The starting design was a 121-residue nanobody modelled against a HicB-like antitoxin domain-containing protein from Mesorhizobium.

Target sequence: MKNYFALVDKDPDSAFGIRFPDIPGCFSAAGAAEDIVPNAIEALRLWAEDMLVPEPSVRKTIVALPDIRNALANGAQLVSVPLTGGK

Starting nanobody: QVQLQESGGGLVQPGGSLRLSCAASGFTFSSVIMSWVRQAPGEGREWVSSISEDSGSTWYADSVKGRFTIARDNVKNTLYLLMDSLKSDDTAVYYCAKQRVSVTTVERPYWGQGTQVTVSS

Here is the predicted structure of the unmutated complex.
């Protein structure tokens, strides 16, 4: 089972934004922190049904990307999201 | 009633250029992220590029970065893909896609009908 990092951010008074550095076209969102991982899992699963999914990068590679470093410095977080799949 | 209609594909030589268009209707175009994806014969769909609602952010697959430019015109409800320095590996059907991002509903992207791009030597 492959795991992909999702970048999670939140502006004041808005929802959490969720995106995948390895899959920049795959987006999600959550209204509460408890929904972040479930929503990210479902978004990744739906993506994988119809789209090619690149190989996941290790954390070291992800955090070296300039836009990711900037986001983390401004309060964003990385979470690990499993690619689940109906066979 | 969502409609996405791609156009601008065709046959072009390596090194050539094309501009793809996607006419959108049936939704508030300026409120959604728009994307281009492509599918080569016998392969899965590959994400190519995305653009934010206000064009403030653009994203590109490594395979097209520096060669393709995504743009949108929110007055004409039209998405564009400007393709330069085309290679045979770019041969595919190109689809435009819309993605609504929601905190309560995870949605599958909606796809247009596609336009064929063929790059042959």
């Amino acid at each position: 089972m492959k795991n992909y990092f999702a970048l999670v951010d939140k502006d004041p008074d808005s929802a959490f934004g969720i995106r995948f550095p390895d899959i920049p076209g795959c987006f999600s969102a959550a209204g509460a922190a408890e929904d972040i991982v479930p929503n990210a899992i479902e978004a990744l699963r739906l993506w994988a049904e119809d789209m090619l999914v690149p190989e996941p990068s290790v954390r070291k590679t992800i955090v070296a990307l300039p836009d990711i470093r900037n986001a983390l410095a401004n309060g964003a977080q990385l979470v690990s999201v499993p690619l689940t799949g109906g066979k | 009633q969502v409609q996405l209609q791609e156009s601008g594909g065709g046959l072009v030589q390596p090194g050539g250029s094309l501009r793809l268009s996607c006419a959108a209707s049936g939704f508030t175009f300026s409120s959604v992220i728009m994307s281009w994806v492509r599918q080569a014969p016998g392969e899965g769909r590959e994400w190519v590029s995305s653009i934010s609602e206000d064009s403030g952010s653009t994203w590109y697959a490594d395979s097209v970065k520096g060669r393709f430019t995504i743009a949108r015109d929110n007055v004409k409800n039209t998405l564009y893909l400007l393709m330069d320095s085309l290679k045979s590996d770019d041969t595919a059907v190109y689809y435009c896609a819309k993605q609504r991002v929601s905190v309560t509903t995870v949605e599958r992207p909606y796809w247009g009908q596609g336009t064929q791009v063929t790059v042959s030597s």

Residues were numbered sequentially along each chain, without an antibody scheme. All structures and outcomes below came from computation, and none was checked by experiment.

The nanobody's CDR3 lay across a strand and a helix of the target. Along the strand, Gln99 hydrogen-bonded to the backbone of target Phe27, while Val101 and Val103 covered target Ser28 through Gly31. On the helix, Val106 rested against target Asn39, Glu42, Ala43 and Leu46, and Arg108 formed salt bridges with target Glu49 and Asp50. Binder Ile33 and Trp59 both leaned on target Phe27.

The framework also took part. Binder Val37, Arg45 and Trp111 gathered around target Met51, and binder Trp47 lay against the target's Pro24, Gly25 and Trp47. This design was the first reference, the running best on which each round's changes were made and against which they were judged.

## Round 1

S55G, S57A and T105S left predicted binding about the same. The two CDR2 positions and the CDR3 position had no lasting contact with the target before or after, so trimming them apparently cost little. The changes were not kept.

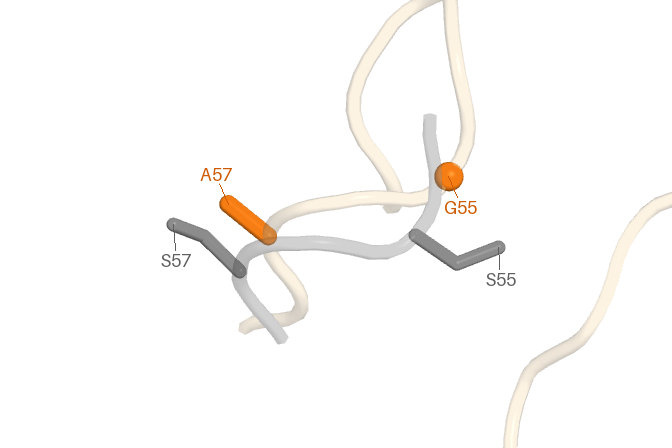
S55G and S57A, with old side chains in gray and new ones in orange; target residues, blue in close-ups, are too distant to appear here. Each close-up shows one of several predicted models, with close polar atoms joined by dashes; the text follows the consensus of the predictions, so the two can differ.

## Round 2

With V103Y and V106M, the nanobody was predicted to bind more weakly, and the reference stood. Binder Val103 had sat on target Ala29, Ala30 and Gly31, and Val106 on the helix. The variant could not be placed reliably on the target. Larger side chains may have crowded these close approaches, though neither change was tested alone.

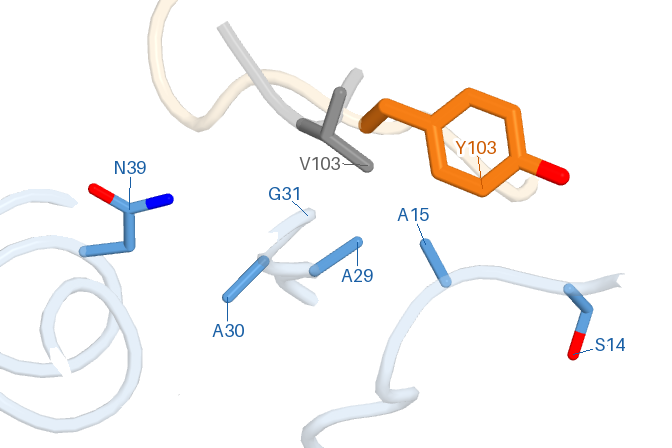
V103Y beside target Ala15, Ala29, Ala30, Gly31 and Asn39.

## Round 3

S102M with V106K was far inferior by the score and was dropped. Binder Ser102 had only grazed target Ala29, whereas Val106 had been well seated against the helix. No dependable binding arrangement emerged. A long, charged lysine plausibly suited the nonpolar patch at target Ala43 and Leu46 poorly.

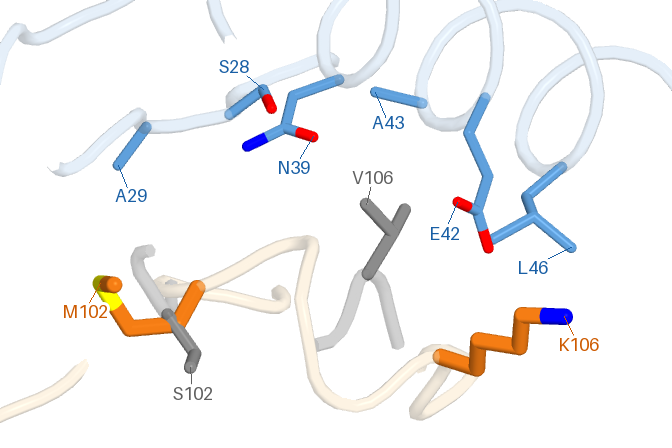
V106K and S102M with target Ala29, Asn39, Glu42, Ala43 and Leu46.

## Round 4

S50T and R108K made no appreciable difference to the score. Binder Thr50 settled against target Phe27, which serine had only brushed. Lys108 preserved the salt bridges to target Glu49 and Asp50 and lay along Leu46, suggesting that either positive side chain could serve here. The reference was unchanged.

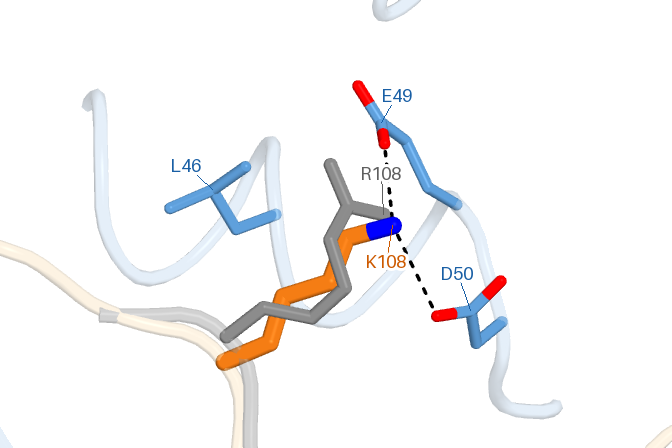
R108K with target Leu46, Glu49 and Asp50.

## Round 5

F29S, Q99R and V106P were together predicted to boost binding, and all three entered the reference. Binder position 29, in CDR1, stayed out of steady contact. Arg99 kept a hydrogen bond to the backbone of target Phe27 but lacked glutamine's packing there. Pro106 retained valine's contacts with target Asn39, Glu42 and Ala43, though not Leu46.

Elsewhere, binder Arg45 reached target Asp50, and Val101 and Val103 came off target Ala29. Binder Arg108 lost its bridge to Asp50 and neared the like-charged target Arg45. These contacts did not obviously explain the gain. Proline restricts the backbone and may have steadied CDR3, but its effect was not isolated.

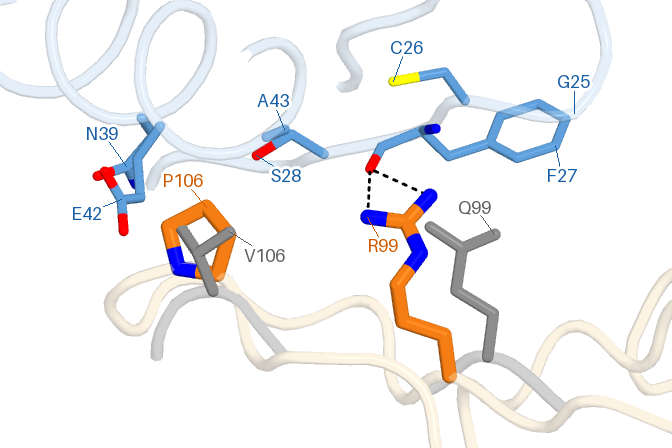
V106P and Q99R with target Gly25, Phe27, Asn39, Glu42 and Ala43.

## Round 6

T105K plus R108N was predicted to diminish binding and was set aside. Binder Lys105 lost threonine's faint contacts with target Asn39 and Glu42. The short, neutral Asn108 only skimmed target Leu46 and could not replace arginine's salt bridge to Glu49, which seemed the likelier cost.

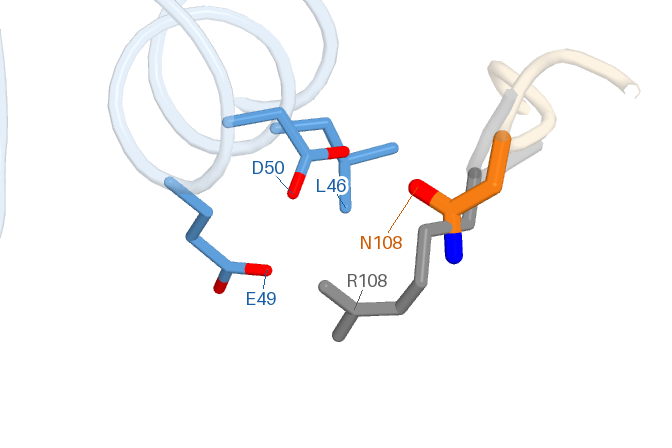
R108N near target Leu46, Glu49 and Asp50.

## Round 7

The variant carrying I33D and R108G was predicted to bind much more weakly, and was discarded. Its position on the target was uncertain. Asp33 put a charge where the binder's isoleucine had met the ring of target Phe27, and Gly108 removed the side chain that had reached target Leu46 and Glu49. Either could have contributed.

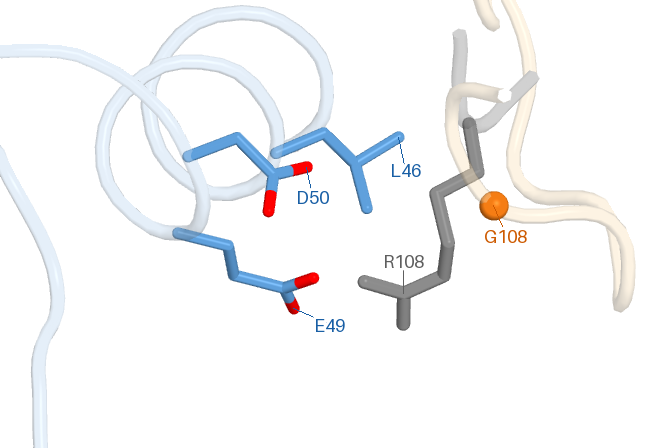
R108G alongside target Leu46, Glu49 and Asp50.

## Round 8

T104Y and P106H proved inferior by the score, so the reference held. Binder Tyr104 lost threonine's light touch on target Asn39. His106 kept proline's helix contacts and added hydrogen bonds to target Ser28 and the Asn39 backbone, but binder Arg45 and Trp111 both came away from target Asp50. The new bonds may not have repaid that loss or the cost of taking a polar ring out of water.

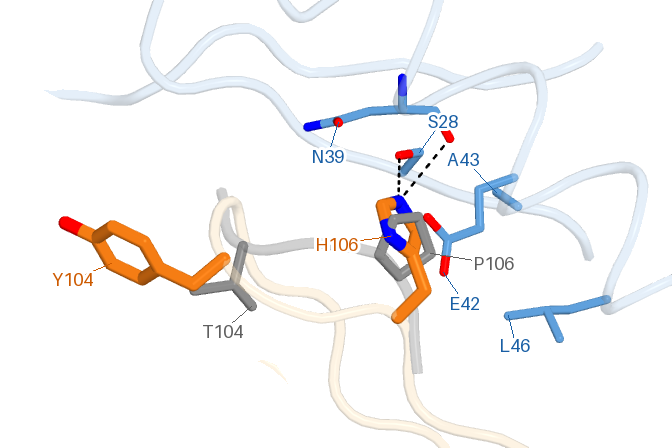
P106H and T104Y with target Ser28, Asn39, Glu42 and Ala43.

## Round 9

After V32I and E53V, the nanobody was predicted to bind more tightly, and this variant became the reference. Neither binder position, 32 in CDR1 or 53 in CDR2, held a steady contact with the target before or after, so the contacts offered no explanation. An indirect effect on loop shape or overall charge was possible.

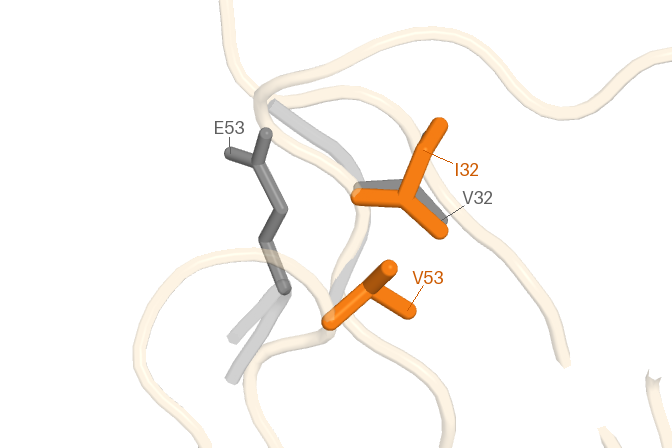
V32I and E53V, with no target residue near enough to be drawn.

## Round 10

S50G and E107D diminished predicted binding and were not retained. Two marginal contacts vanished, from binder Ser50 to target Gly25 and from binder Glu107 to target Leu46. Within CDR3, Val103 regained target Ala29, Pro106 traded target Asn39 for Leu46, and Arg108 came off Leu46. The loop may have settled into a less favorable position.

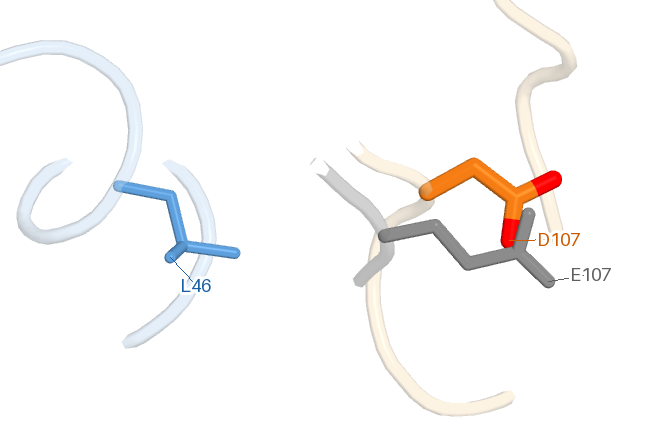
E107D next to target Leu46.

## Round 11

Combining S55G with R99Y gave a design inferior by the score, and the reference stayed. Binder position 55 again made no stable contact. Arg99, which in this reference hydrogen-bonded to the backbone of target Gly25, gave way to a tyrosine lying against target Trp47, and binder Val101 lost contact with target Phe27. The aromatic contact apparently did not make up for these losses.

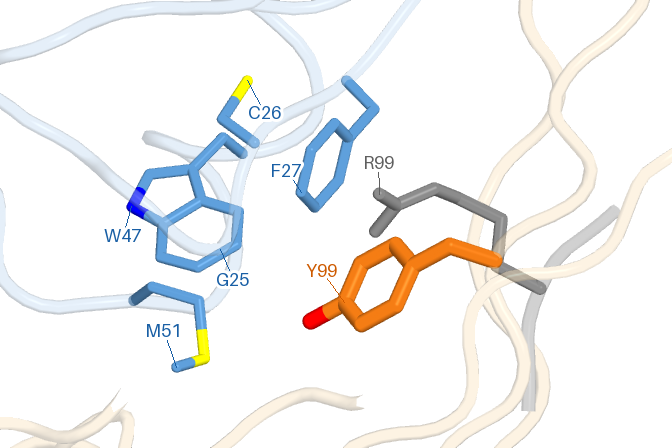
R99Y with target Gly25, Phe27, Trp47 and Met51.

## Round 12

S29F and R99Y were predicted to diminish binding sharply and were rejected. Binder Tyr99 again met target Trp47 without the Gly25 hydrogen bond, and Val101 again left target Phe27. Binder Trp111 also lost target Met51, although Arg108 recovered its bridge to target Asp50 and moved clear of target Arg45. The restored Phe29 had no steady target contact, so any part it played was presumably indirect.

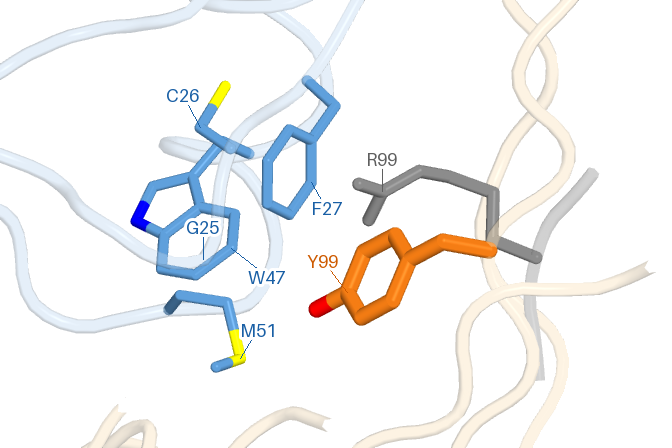
R99Y among target Gly25, Cys26, Phe27, Trp47 and Met51.

## Round 13

With R99K and P106G, predicted binding was far weaker, and neither change was adopted. There was no trustworthy model of the complex. Glycine removed the ring that had rested on the target helix and probably loosened CDR3, while lysine may not have reproduced arginine's bond to target Gly25.

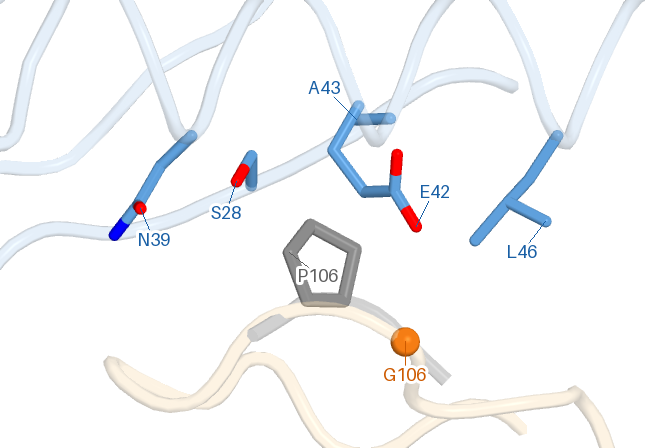
P106G opposite target Asn39, Glu42, Ala43 and Leu46.

## Round 14

S102V, V103I and P106H were markedly inferior by the score, leaving the reference in place. Binder Ser102 had been peripheral, but Val103 had fitted against target Ala30 and Gly31, and Pro106 against the helix. Enlarging both may have crowded the loop, although the variant's placement was too uncertain to show this.

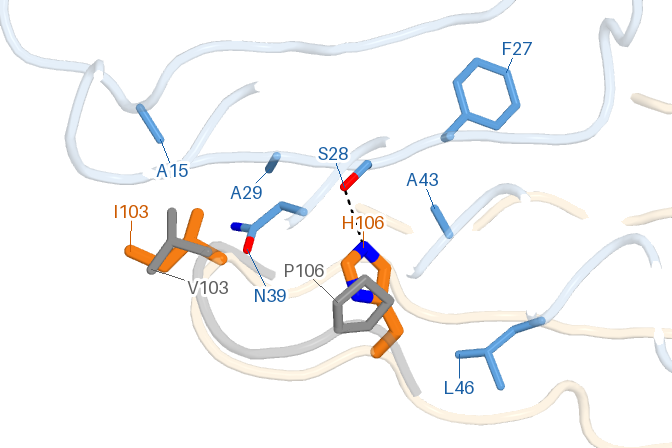
P106H and V103I with target Ala15, Ser28, Ala29, Asn39 and Ala43.

## Round 15

V103E paired with P106S was predicted to bind far more weakly and was dropped. Binder Glu103 kept the contacts with target Ala30 and Gly31 and the backbone hydrogen bond to Asn39, and also reached Ala15. However, it placed a charge among small nonpolar residues. Ser106 only brushed target Glu42 and Leu46, giving up proline's close fit. Both changes were plausible liabilities.

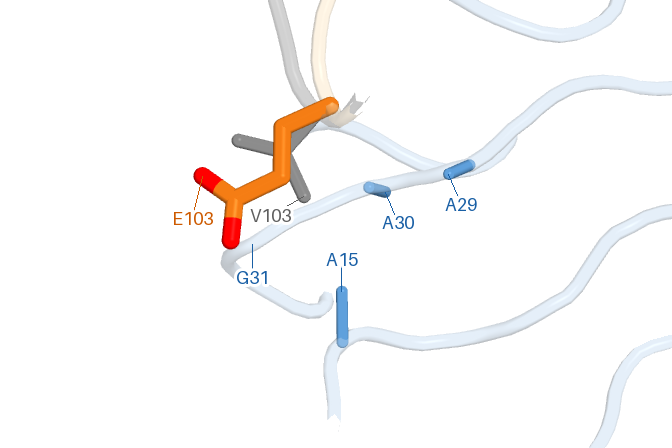
V103E with target Ala15, Ala29, Ala30 and Gly31.

## Round 16

V103D and P106H greatly diminished predicted binding, and the reference was retained. The contacts alone did not account for it. Binder Asp103 covered target Ala29 through Gly31 and kept the backbone bond to Asn39, while His106 lay on the helix and hydrogen-bonded to target Ser28 and Asn39. Burying a carboxylate without a positive partner may have outweighed the added contacts.

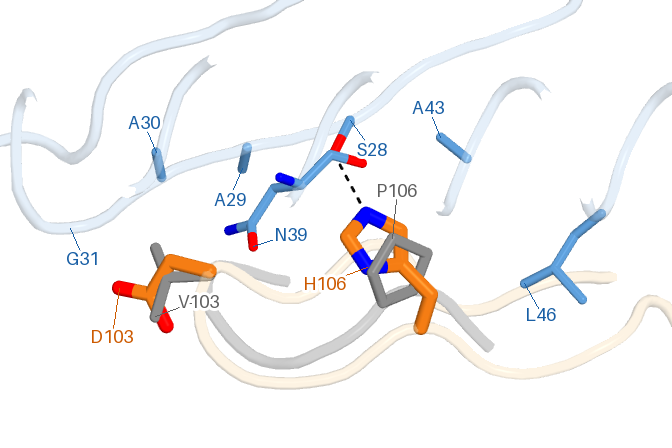
P106H and V103D with target Ser28, Ala29, Ala30, Gly31 and Asn39.

## Round 17

R99Y with S102V was predicted to bind much more tightly, and both changes passed into the reference. Binder Tyr99 hydrogen-bonded to the backbone of target Gly25 and Phe27, where arginine had bonded only to Gly25. Val102, like serine, merely grazed target Ala29.

In rounds 11 and 12, the same tyrosine had instead lain against target Trp47, in designs that lost ground. Valine favors an extended backbone and may have shaped CDR3 so that Tyr99 could engage the strand. Since S102V had also appeared in the unsuccessful round 14, the gain could be assigned only to the pair.

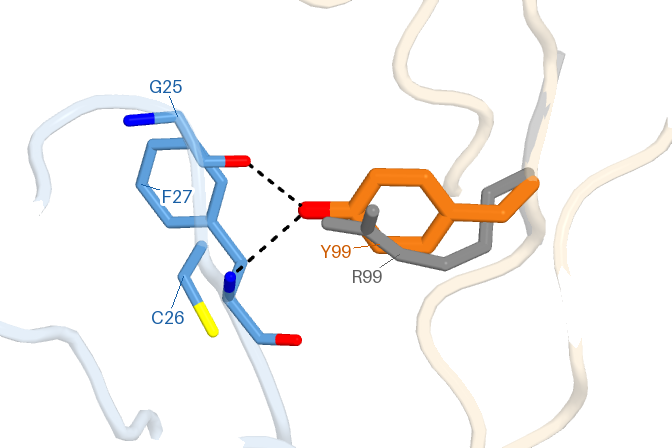
R99Y with target Gly25, Cys26 and Phe27.

## Round 18

P106E and P109A came out far inferior by the score and were not kept. Binder Pro106 had sat against target Asn39, Glu42 and Ala43, while Pro109 had scarcely reached target Asp50. The variant found no convincing position. Repulsion from target Glu42 and the flexibility gained by removing two prolines were both possible causes.

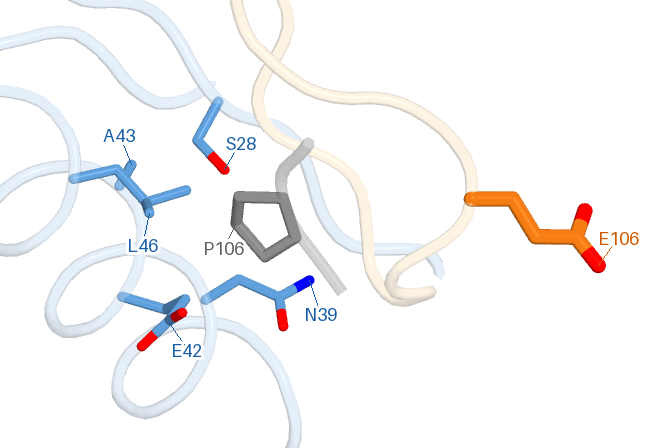
P106E, laid onto the earlier design's pose, with target Asn39, Glu42, Ala43 and Leu46.

## Round 19

I33W, S50L and V101Y were predicted to diminish binding severely, and the reference stood. Binder Ile33 and Val101 had both pressed against target Phe27, with Ser50 just reaching target Gly25. Three larger side chains may have overfilled this region, but no reliable complex was available to confirm it.

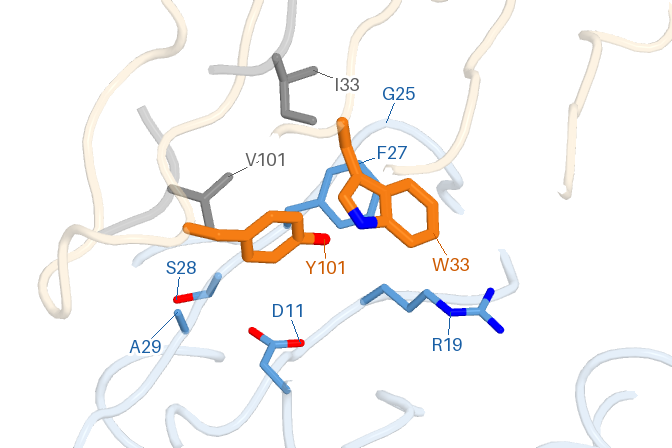
V101Y and I33W with target Arg19, Gly25, Phe27 and Ser28.

## The final design

The best design was that of round 17, which was confidently placed on the target and predicted to bind far more tightly than the start. It carried F29S, V32I, E53V, Q99Y, S102V and V106P.

Final nanobody: QVQLQESGGGLVQPGGSLRLSCAASGFTSSSIIMSWVRQAPGEGREWVSSISVDSGSTWYADSVKGRFTIARDNVKNTLYLLMDSLKSDDTAVYYCAKYRVVVTTPERPYWGQGTQVTVSS

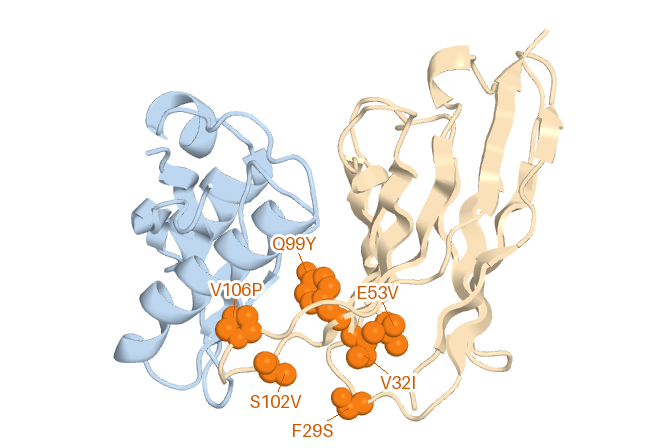
The whole final complex, with the target in pale blue, the binder in pale orange and side chains that differ from the start as orange spheres.

The predictions favored a binder that kept hydrophobic cover on two target residues: Phe27, through binder Ile33, Trp59 and Val101, and Met51, through framework Val37, Arg45 and Trp111. Binder Trp47 against the target's Pro24 loop and a backbone bond from binder Arg45 to target Leu52 also persisted, though these framework positions were never varied.

In CDR3, they favored hydrogen bonding from position 99 to the target backbone at Gly25 and Phe27, best achieved by tyrosine accompanied by Val102. Compact nonpolar residues suited the close approaches, with valine at 103 over target Ala30 and Gly31 and proline at 106 against the helix. Position 108 did best with a long, positive side chain able to reach target Glu49.

Because changes always came in groups, the cautions were inferences. The predictions disfavored extra bulk or charge around target Phe27, larger or acidic residues at binder 103, long, polar or flexible replacements at 106, and loss of the positive charge at 108.